The target was the LarC family nickel insertion protein from Nitrolancea hollandica; the sequence shown may be only one domain of it.

Target sequence: MDVYLTPIIMKRGRPATKVSVICESPLRREIEHVLMRHSTTLGLRTMPLDRTKAGRRIEEVVTRWGDVRVKLKIWRGRVLEAVPEYADCLAIQRETGIPIRLIYGEVVRIAEAYVGRRMEGDE

Starting antibody Fv, VH and VL, with residues numbered sequentially along each chain: VH: EVQLVESGGDLVKPGGSLKLSCAASGFTFSDYRMSWVRQTPDKRLEWVATIAALTSKTYYPDTVKGRFTISRDNAKNTLYLQMSSLKSEDTAMYYCTRIGIEIPENIVVIDYWGQGTSVTVSS VL: NIMMTQSPSSLAVSAGEKVTMNCKSSQSLDKFIFGPGRLAWYQQKPGQSPKLLIYWVSNRYSGVPDRFTGSGSGTDFTLTISSVQTEDLAVYYCHQYLSSSSQTFGGGTKLEIK

This is the structural model for those sequences.
């Protein structure tokens, strides 16, 4: 899934790099083999991870120029983020000639009215 | 003061064509999404078409898709509905409507209705 | 696609009485980012065009008297007139506007004053 390099300070102030790999459980042993064979480490820490994931929805907002899809990030019944679909905004610009920044800004303004709102019936 | 004045309603035979017009005043026409809604003789309301502000985006229910075309001329502050392949079930009062934008975000709410123009499709 | 059913189709009450009318959708109208539902109520007085009363289930449009109250969620919605006035004689329509391409009106509830 992913690999991270983190600068760290070890005992007595020694600089080092922490290598972290996030992988699905069936790949664990294969990844362990790769890390042990291709690094100077004598051991690895492995742990199962519980992944907490924000909800995702796509909603259409009606604008005077047409409908624009908005991607919502949802956490604990609240909208944390609302991002207009750029392709929809670009299609409006191509047809109207209105600068893309004005179109995108209008959609963001509509969508941002709901950022932080509590979703009725969700929980 | 917002005004929407429809014209062009008439008696036509099945299979015929008709073009409705709506003259708009009292607001910046090019800023607003516009739509047509019809009221059939049994007093039911049916959404017919919507057009975005400044783009070519249009929306139709399946009942009229391919037969009706909504369009606008922002220089003349005029909304149009071109109807073709007319059927007896298209008989209705046709209202020009404005979709409000002063209420935050994605609201497809009709805030003003015209007086209507009558269309009758009969042999 | 979304069917809207209003009940009753008509009713008659005396001035000053409380009136409740219902609107039911074939699918949930709750919109995640926009609150409880994309539902509006319109009033059409005799010989007039419809006028907006309530949007977002419960928000009164500008100039609408506070005797009009909208409520509900999911598939079940209610318009209540707390003390009916003679000028409230009209047909009342609910309207779902879930998206630009999905809009449906209920069949209407006709309110008469005895």

Nothing here was measured: the structures are computed, and each effect on binding is a computational judgment drawn from how a structure prediction model scored the interface.

### Trial 1: VL S100I

The S100I mutation, in the third CDR of VL, came out behind the starting design in the prediction, so the starting design stayed as the reference. It exchanged a small polar side chain for a larger, purely hydrophobic one. The model settled on no reliable pose for either version, so there were no contacts to explain the result. The added bulk or the lost hydroxyl may have been unwelcome, but this trial could not separate them.

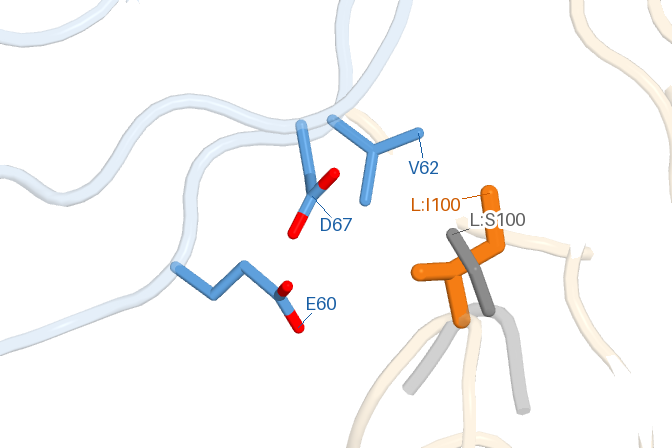
Close-up of VL S100I with target residues E60, V62 and D67; the old side chain is gray, the new one orange and the target's residues blue. Each close-up shows one of several predicted models, with close polar atoms joined by dashes; the description keeps to bonds found in a majority of the models.

### Trial 2: VL I33L

By the score, the I33L mutant was level with the reference, which was kept. Residue 33 sits in the first CDR of VL. The reference still had no dependable pose, while in the mutant L33 was modelled against target M119. Isoleucine and leucine are equally greasy and nearly the same size, which probably explains why the exchange made so little difference.

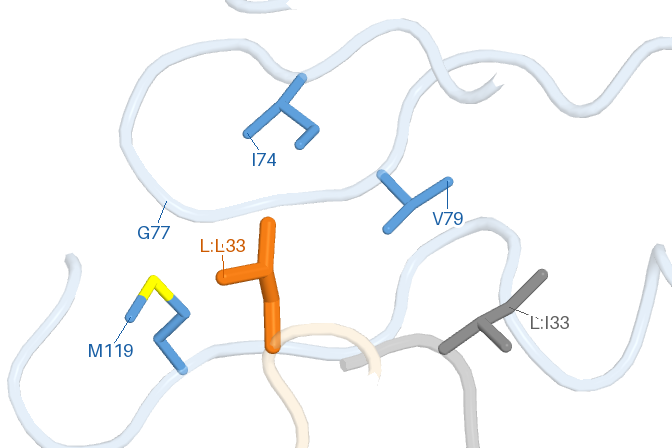
Close-up of VL I33L with target residues I74, G77, V79 and M119, the old binder laid onto the new pose.

### Trial 3: VH Y59L

Y59L, in the second CDR of VH, was inferior by the score, and the reference did not change. Leucine kept some hydrophobic bulk but gave up tyrosine's aromatic ring and its hydroxyl. Losing one or both may have caused the drop. With no trustworthy pose before or after the mutation, the contacts could not say which.

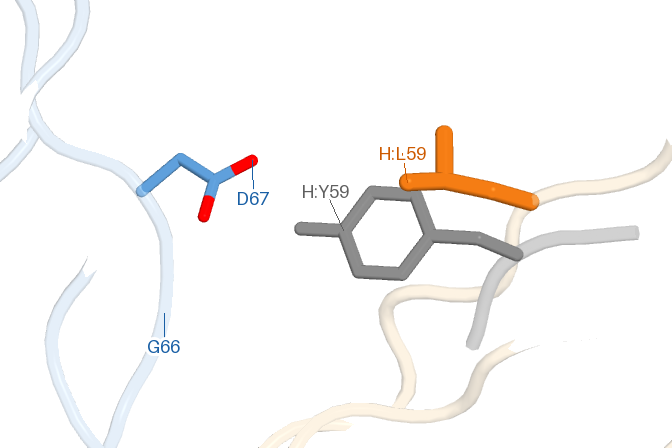
Close-up of VH Y59L with target residues G66 and D67.

### Trial 4: VH T55F

The T55F mutant, also altered in the second CDR of VH, scored about the same as the reference and was not carried forward. The new phenylalanine was modelled against target T96, whereas T55 had no reliable pose to compare it with. A large aromatic ring was evidently tolerated here, but the contacts did not show what offset its extra surface.

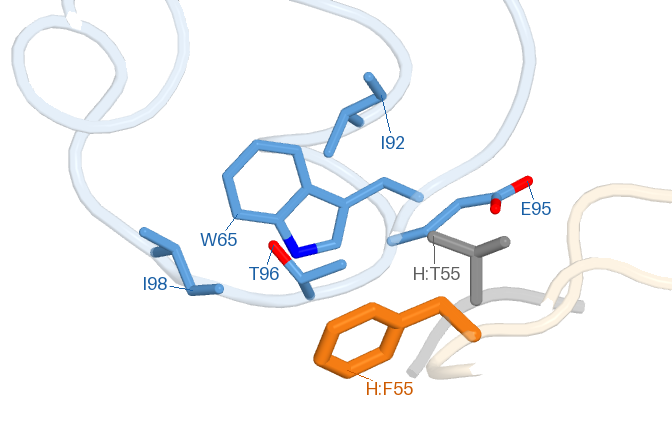
Close-up of VH T55F with target residues W65, I92, E95, T96 and I98.

### Trial 5: VH S56L

Next door, the S56L mutation came out behind in the prediction, leaving the reference as it was. Serine can form hydrogen bonds through its side chain and leucine cannot, so a lost polar interaction is a plausible cause. It remained a guess, because neither version had a pose firm enough to show contacts.

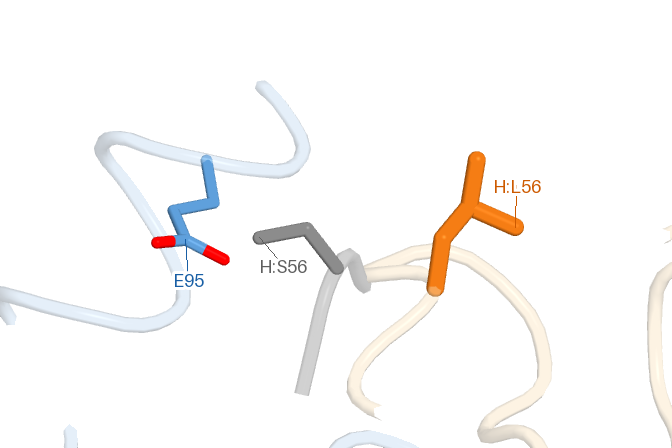
Close-up of VH S56L with target residue E95.

### Trial 6: VH Y59S

Y59S, a second mutation at VH position 59, was also inferior by the score, and the reference stood. Serine retained a hydroxyl but lost the ring and most of the size. Since leucine had fared badly too, the shared loss of the aromatic ring is the simplest inference. Again, no dependable pose was available to test it.

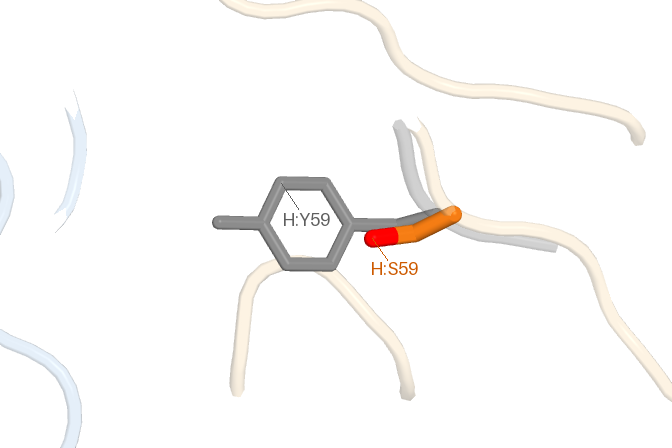
Close-up of VH Y59S, the old binder laid onto the new pose; no target residue is close enough to be drawn.

### Trial 7: VH V109I

The V109I mutant, changed in the third CDR of VH, was far superior by the score and became the new reference. I109 made no lasting contact with the target, and the earlier reference had no reliable pose, so direct contacts did not explain the gain. Isoleucine is slightly larger than valine and equally hydrophobic; it may have helped the antibody's own loop pack. From here on, the reference's contacts could be read.

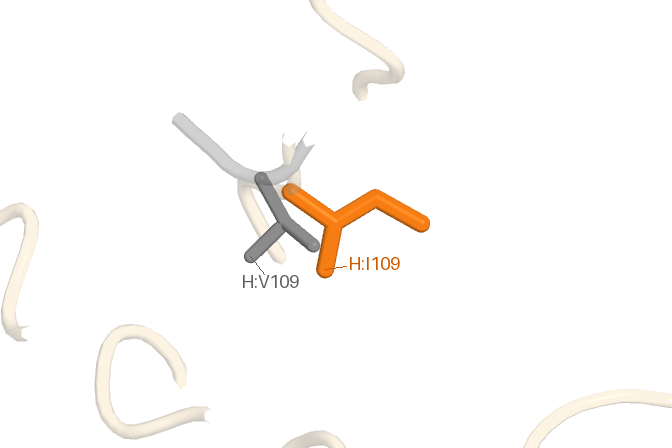
Close-up of VH V109I; no target residue is close enough to be drawn.

### Trial 8: VL S99R

S99R, in the third CDR of VL, finished level with the reference in the prediction and was not adopted. S99 had only brushed target E60 and D67. Arginine's positive charge might have been expected to suit those two acids, yet R99 held no lasting contact with either. Elsewhere, the backbone hydrogen bond from VH E105 to target Y114 disappeared, as did the contacts of VL F34 with target I110 and VL Y97 with target V62. The contacts did not explain why the score held up despite these losses.

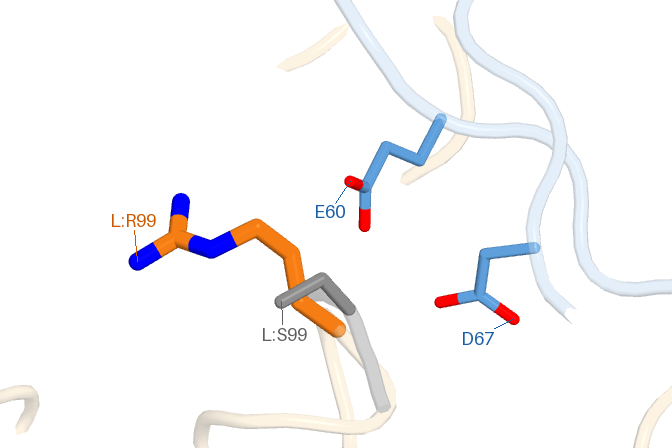
Close-up of VL S99R with target residues E60 and D67.

### Trial 9: VH S56D

The S56D mutant was behind the reference in the prediction, so S56 was retained. In the reference, S56 formed hydrogen bonds to target E95 through both its backbone and its side chain. D56 kept only a marginal contact there. Two negative charges repel, which probably made aspartate a poor neighbor for E95. Leucine had failed at this position as well, without the charge but also without a side chain able to hydrogen bond.

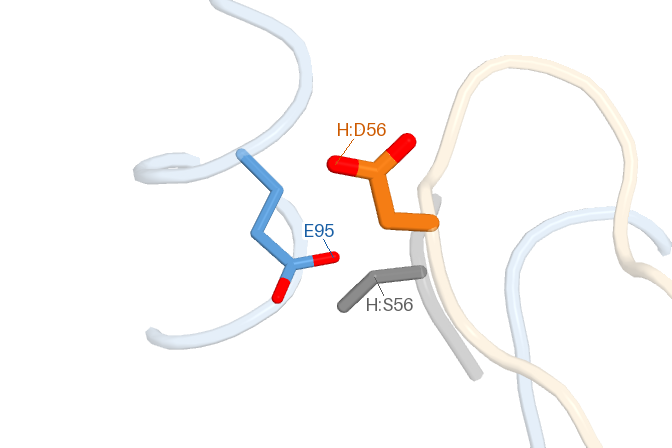
Close-up of VH S56D with target residue E95.

### Trial 10: VL D30E

D30E, in the first CDR of VL, changed nothing of note by the score, and the reference carried on. Both side chains lay against target E120, close to its like charge, and both residues kept a backbone-to-backbone hydrogen bond with it. Glutamate has the same charge as aspartate and is only a little longer, which fits the unchanged result.

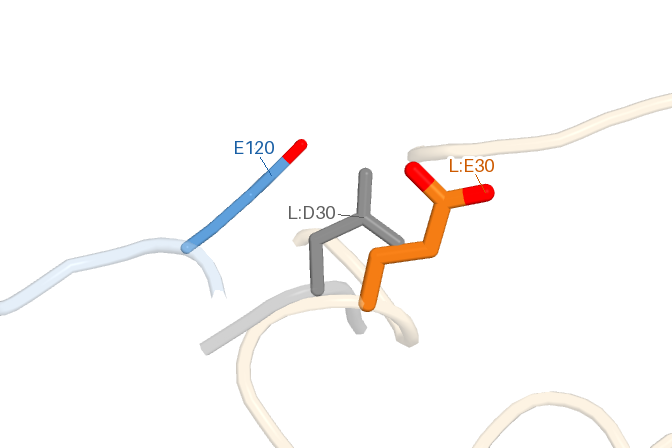
Close-up of VL D30E with target residue E120.

### Trial 11: VL S28G

The S28G mutant, altered in the same loop, matched the reference in the prediction but did not replace it. S28 had a hydrogen bond to target E120; G28, with no side chain, had no lasting contact with the target. That hydrogen bond seems to have contributed little to the predicted binding.

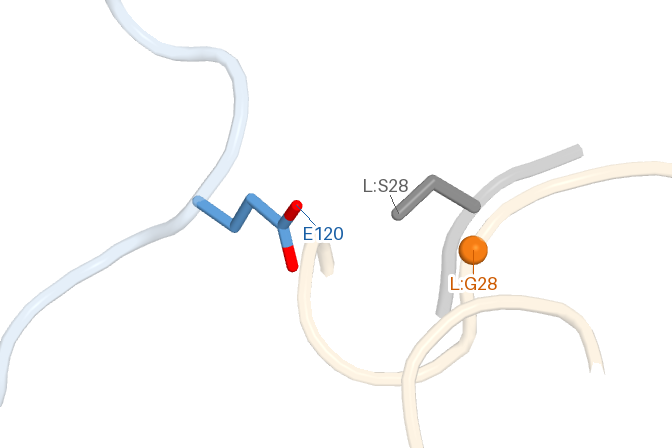
Close-up of VL S28G with target residue E120.

### Trial 12: VL Y97F

Y97F, in the third CDR of VL, was superior by the score and was carried forward as the new reference. Tyrosine and phenylalanine both rested against target V62, so the aromatic contact survived. What went was a hydroxyl with no recorded partner on the target. Phenylalanine's less polar ring probably suited hydrophobic V62 better.

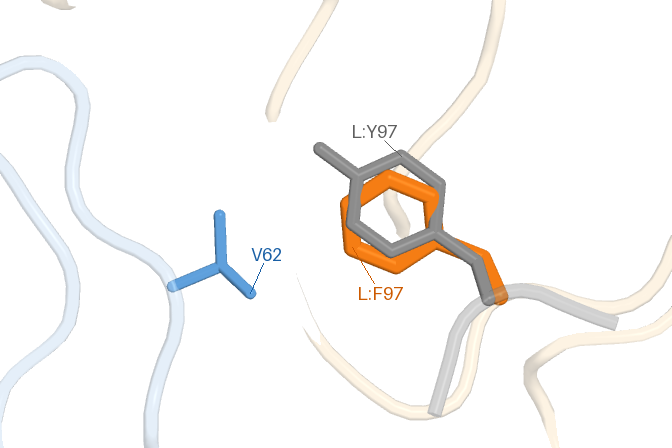
Close-up of VL Y97F with target residue V62.

### Trial 13: VH N106F

The N106F mutation, in the third CDR of VH, left the mutant behind in the prediction, and N106 stayed. Its side chain had hydrogen bonded to the backbone of target V62 while lying against target I110. F106 kept the I110 contact and added target R109, but it could not replace the hydrogen bond. VH I103 also lost its contacts with target E106 and I110. The larger ring may have disturbed the loop, at the cost of both.

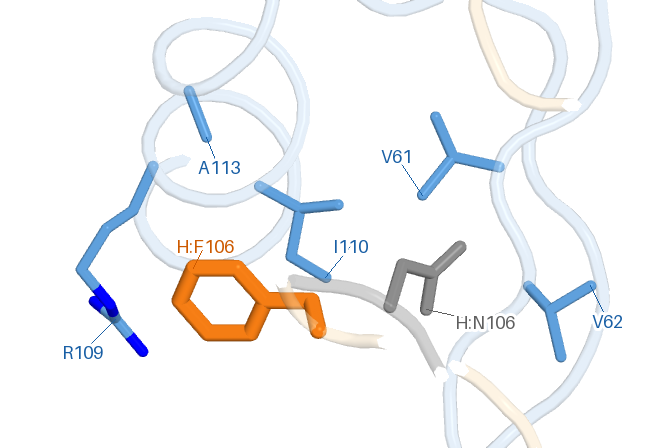
Close-up of VH N106F with target residues V61, V62, R109, I110 and A113.

### Trial 14: VH R33M

R33M, in the first CDR of VH, came out ahead in the prediction, and the mutant became the reference. R33 had formed a salt bridge with target D67, hydrogen bonded to the backbone of target T63 and lain against target R64. M33 gave up both polar links, kept R64 and gained contact with target V62; VH Y59 no longer packed against D67. Methionine removed a positive charge from beside R64 and offered V62 a hydrophobic partner, which may have outweighed the losses.

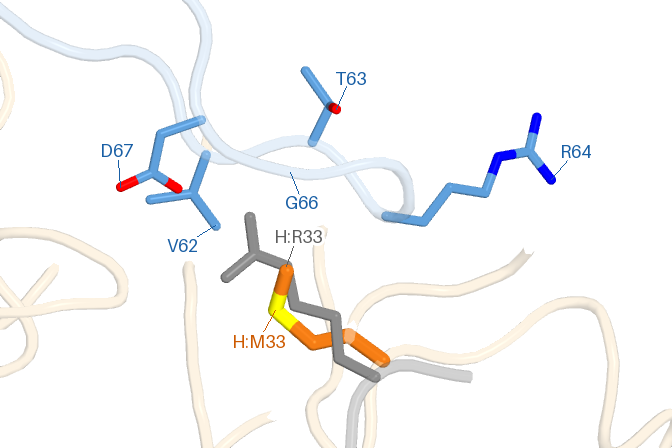
Close-up of VH R33M with target residues V62, T63, R64, G66 and D67.

### Trial 15: VH A53E

The A53E mutant, in the second CDR of VH, was inferior by the score, so A53 remained. On paper it gained a salt bridge with target R64 and a hydrogen bond to target W65, while keeping the backbone-to-backbone hydrogen bond with R64. However, neighboring VH L54 lost its contact with W65. Glutamate's greater size may have displaced that hydrophobic packing.

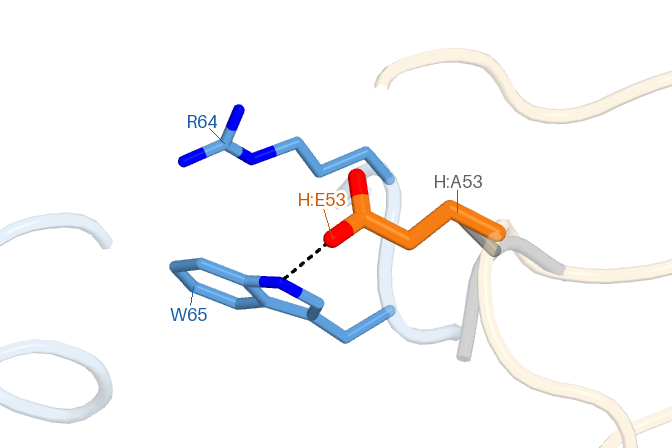
Close-up of VH A53E with target residues R64 and W65.

### Trial 16: VL S100T

S100T, a second mutation at VL position 100, fell behind in the prediction, and the reference was unchanged. Threonine preserved the hydrogen bonds to target D67 from both backbone and side chain, so their loss was not the cause. VH M33, however, lost its contact with target V62. Threonine's extra methyl group may have been too bulky, which would also fit the result for isoleucine.

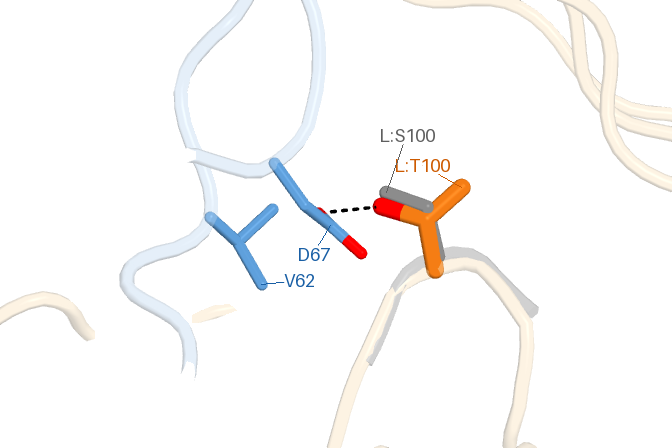
Close-up of VL S100T with target residues V62 and D67.

### The best design

The best design carried VH V109I, VL Y97F and VH R33M. It scored far above the start, with moderate confidence in its predicted interface.

Best design, VH and VL: VH: EVQLVESGGDLVKPGGSLKLSCAASGFTFSDYMMSWVRQTPDKRLEWVATIAALTSKTYYPDTVKGRFTISRDNAKNTLYLQMSSLKSEDTAMYYCTRIGIEIPENIVIIDYWGQGTSVTVSS VL: NIMMTQSPSSLAVSAGEKVTMNCKSSQSLDKFIFGPGRLAWYQQKPGQSPKLLIYWVSNRYSGVPDRFTGSGSGTDFTLTISSVQTEDLAVYYCHQFLSSSSQTFGGGTKLEIK

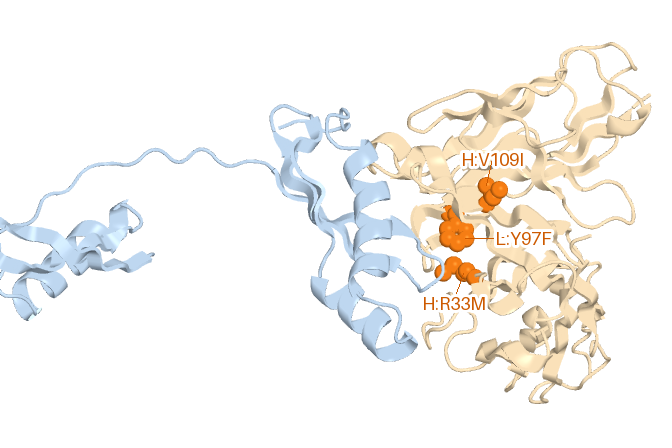
The whole final complex, target pale blue and binder pale orange, with the side chains that differ from the start as orange spheres.

### What this target wants from a binder

The predictions favored hydrophobic side chains around target V62: phenylalanine over tyrosine at VL 97, and methionine over arginine at VH 33. VH I101 and V108 also lay against V62, and VL F34 and VH I103 against I110, but none of these four was tested.

Around that patch, small polar residues did precise work. The predictions favored serine at VH 56, beside target E95, over leucine or aspartate; serine at VL 100, beside D67, over isoleucine or threonine; and asparagine at VH 106, bonded to V62's backbone, over phenylalanine. Tyrosine was favored at VH 59, where it hydrogen bonded to D67's backbone in the final model; leucine and serine both did worse. Alanine at VH 53 left room for L54 to meet W65.

VL 28, 30, 33 and 99 and VH 55 tolerated the single change tried at each, although the tests at VL 33 and VH 55 came before a reliable pose existed. Isoleucine at VH 109 brought the largest predicted gain without touching the target, so residues behind the interface deserve attention too.

The predictions advise against extra bulk at VL 100 or VH 53, a negative charge facing E95, and trading a fitted hydrogen bond for a larger ring at VH 106. They also caution that a new salt bridge, as at VH 53, need not pay for the packing it disturbs.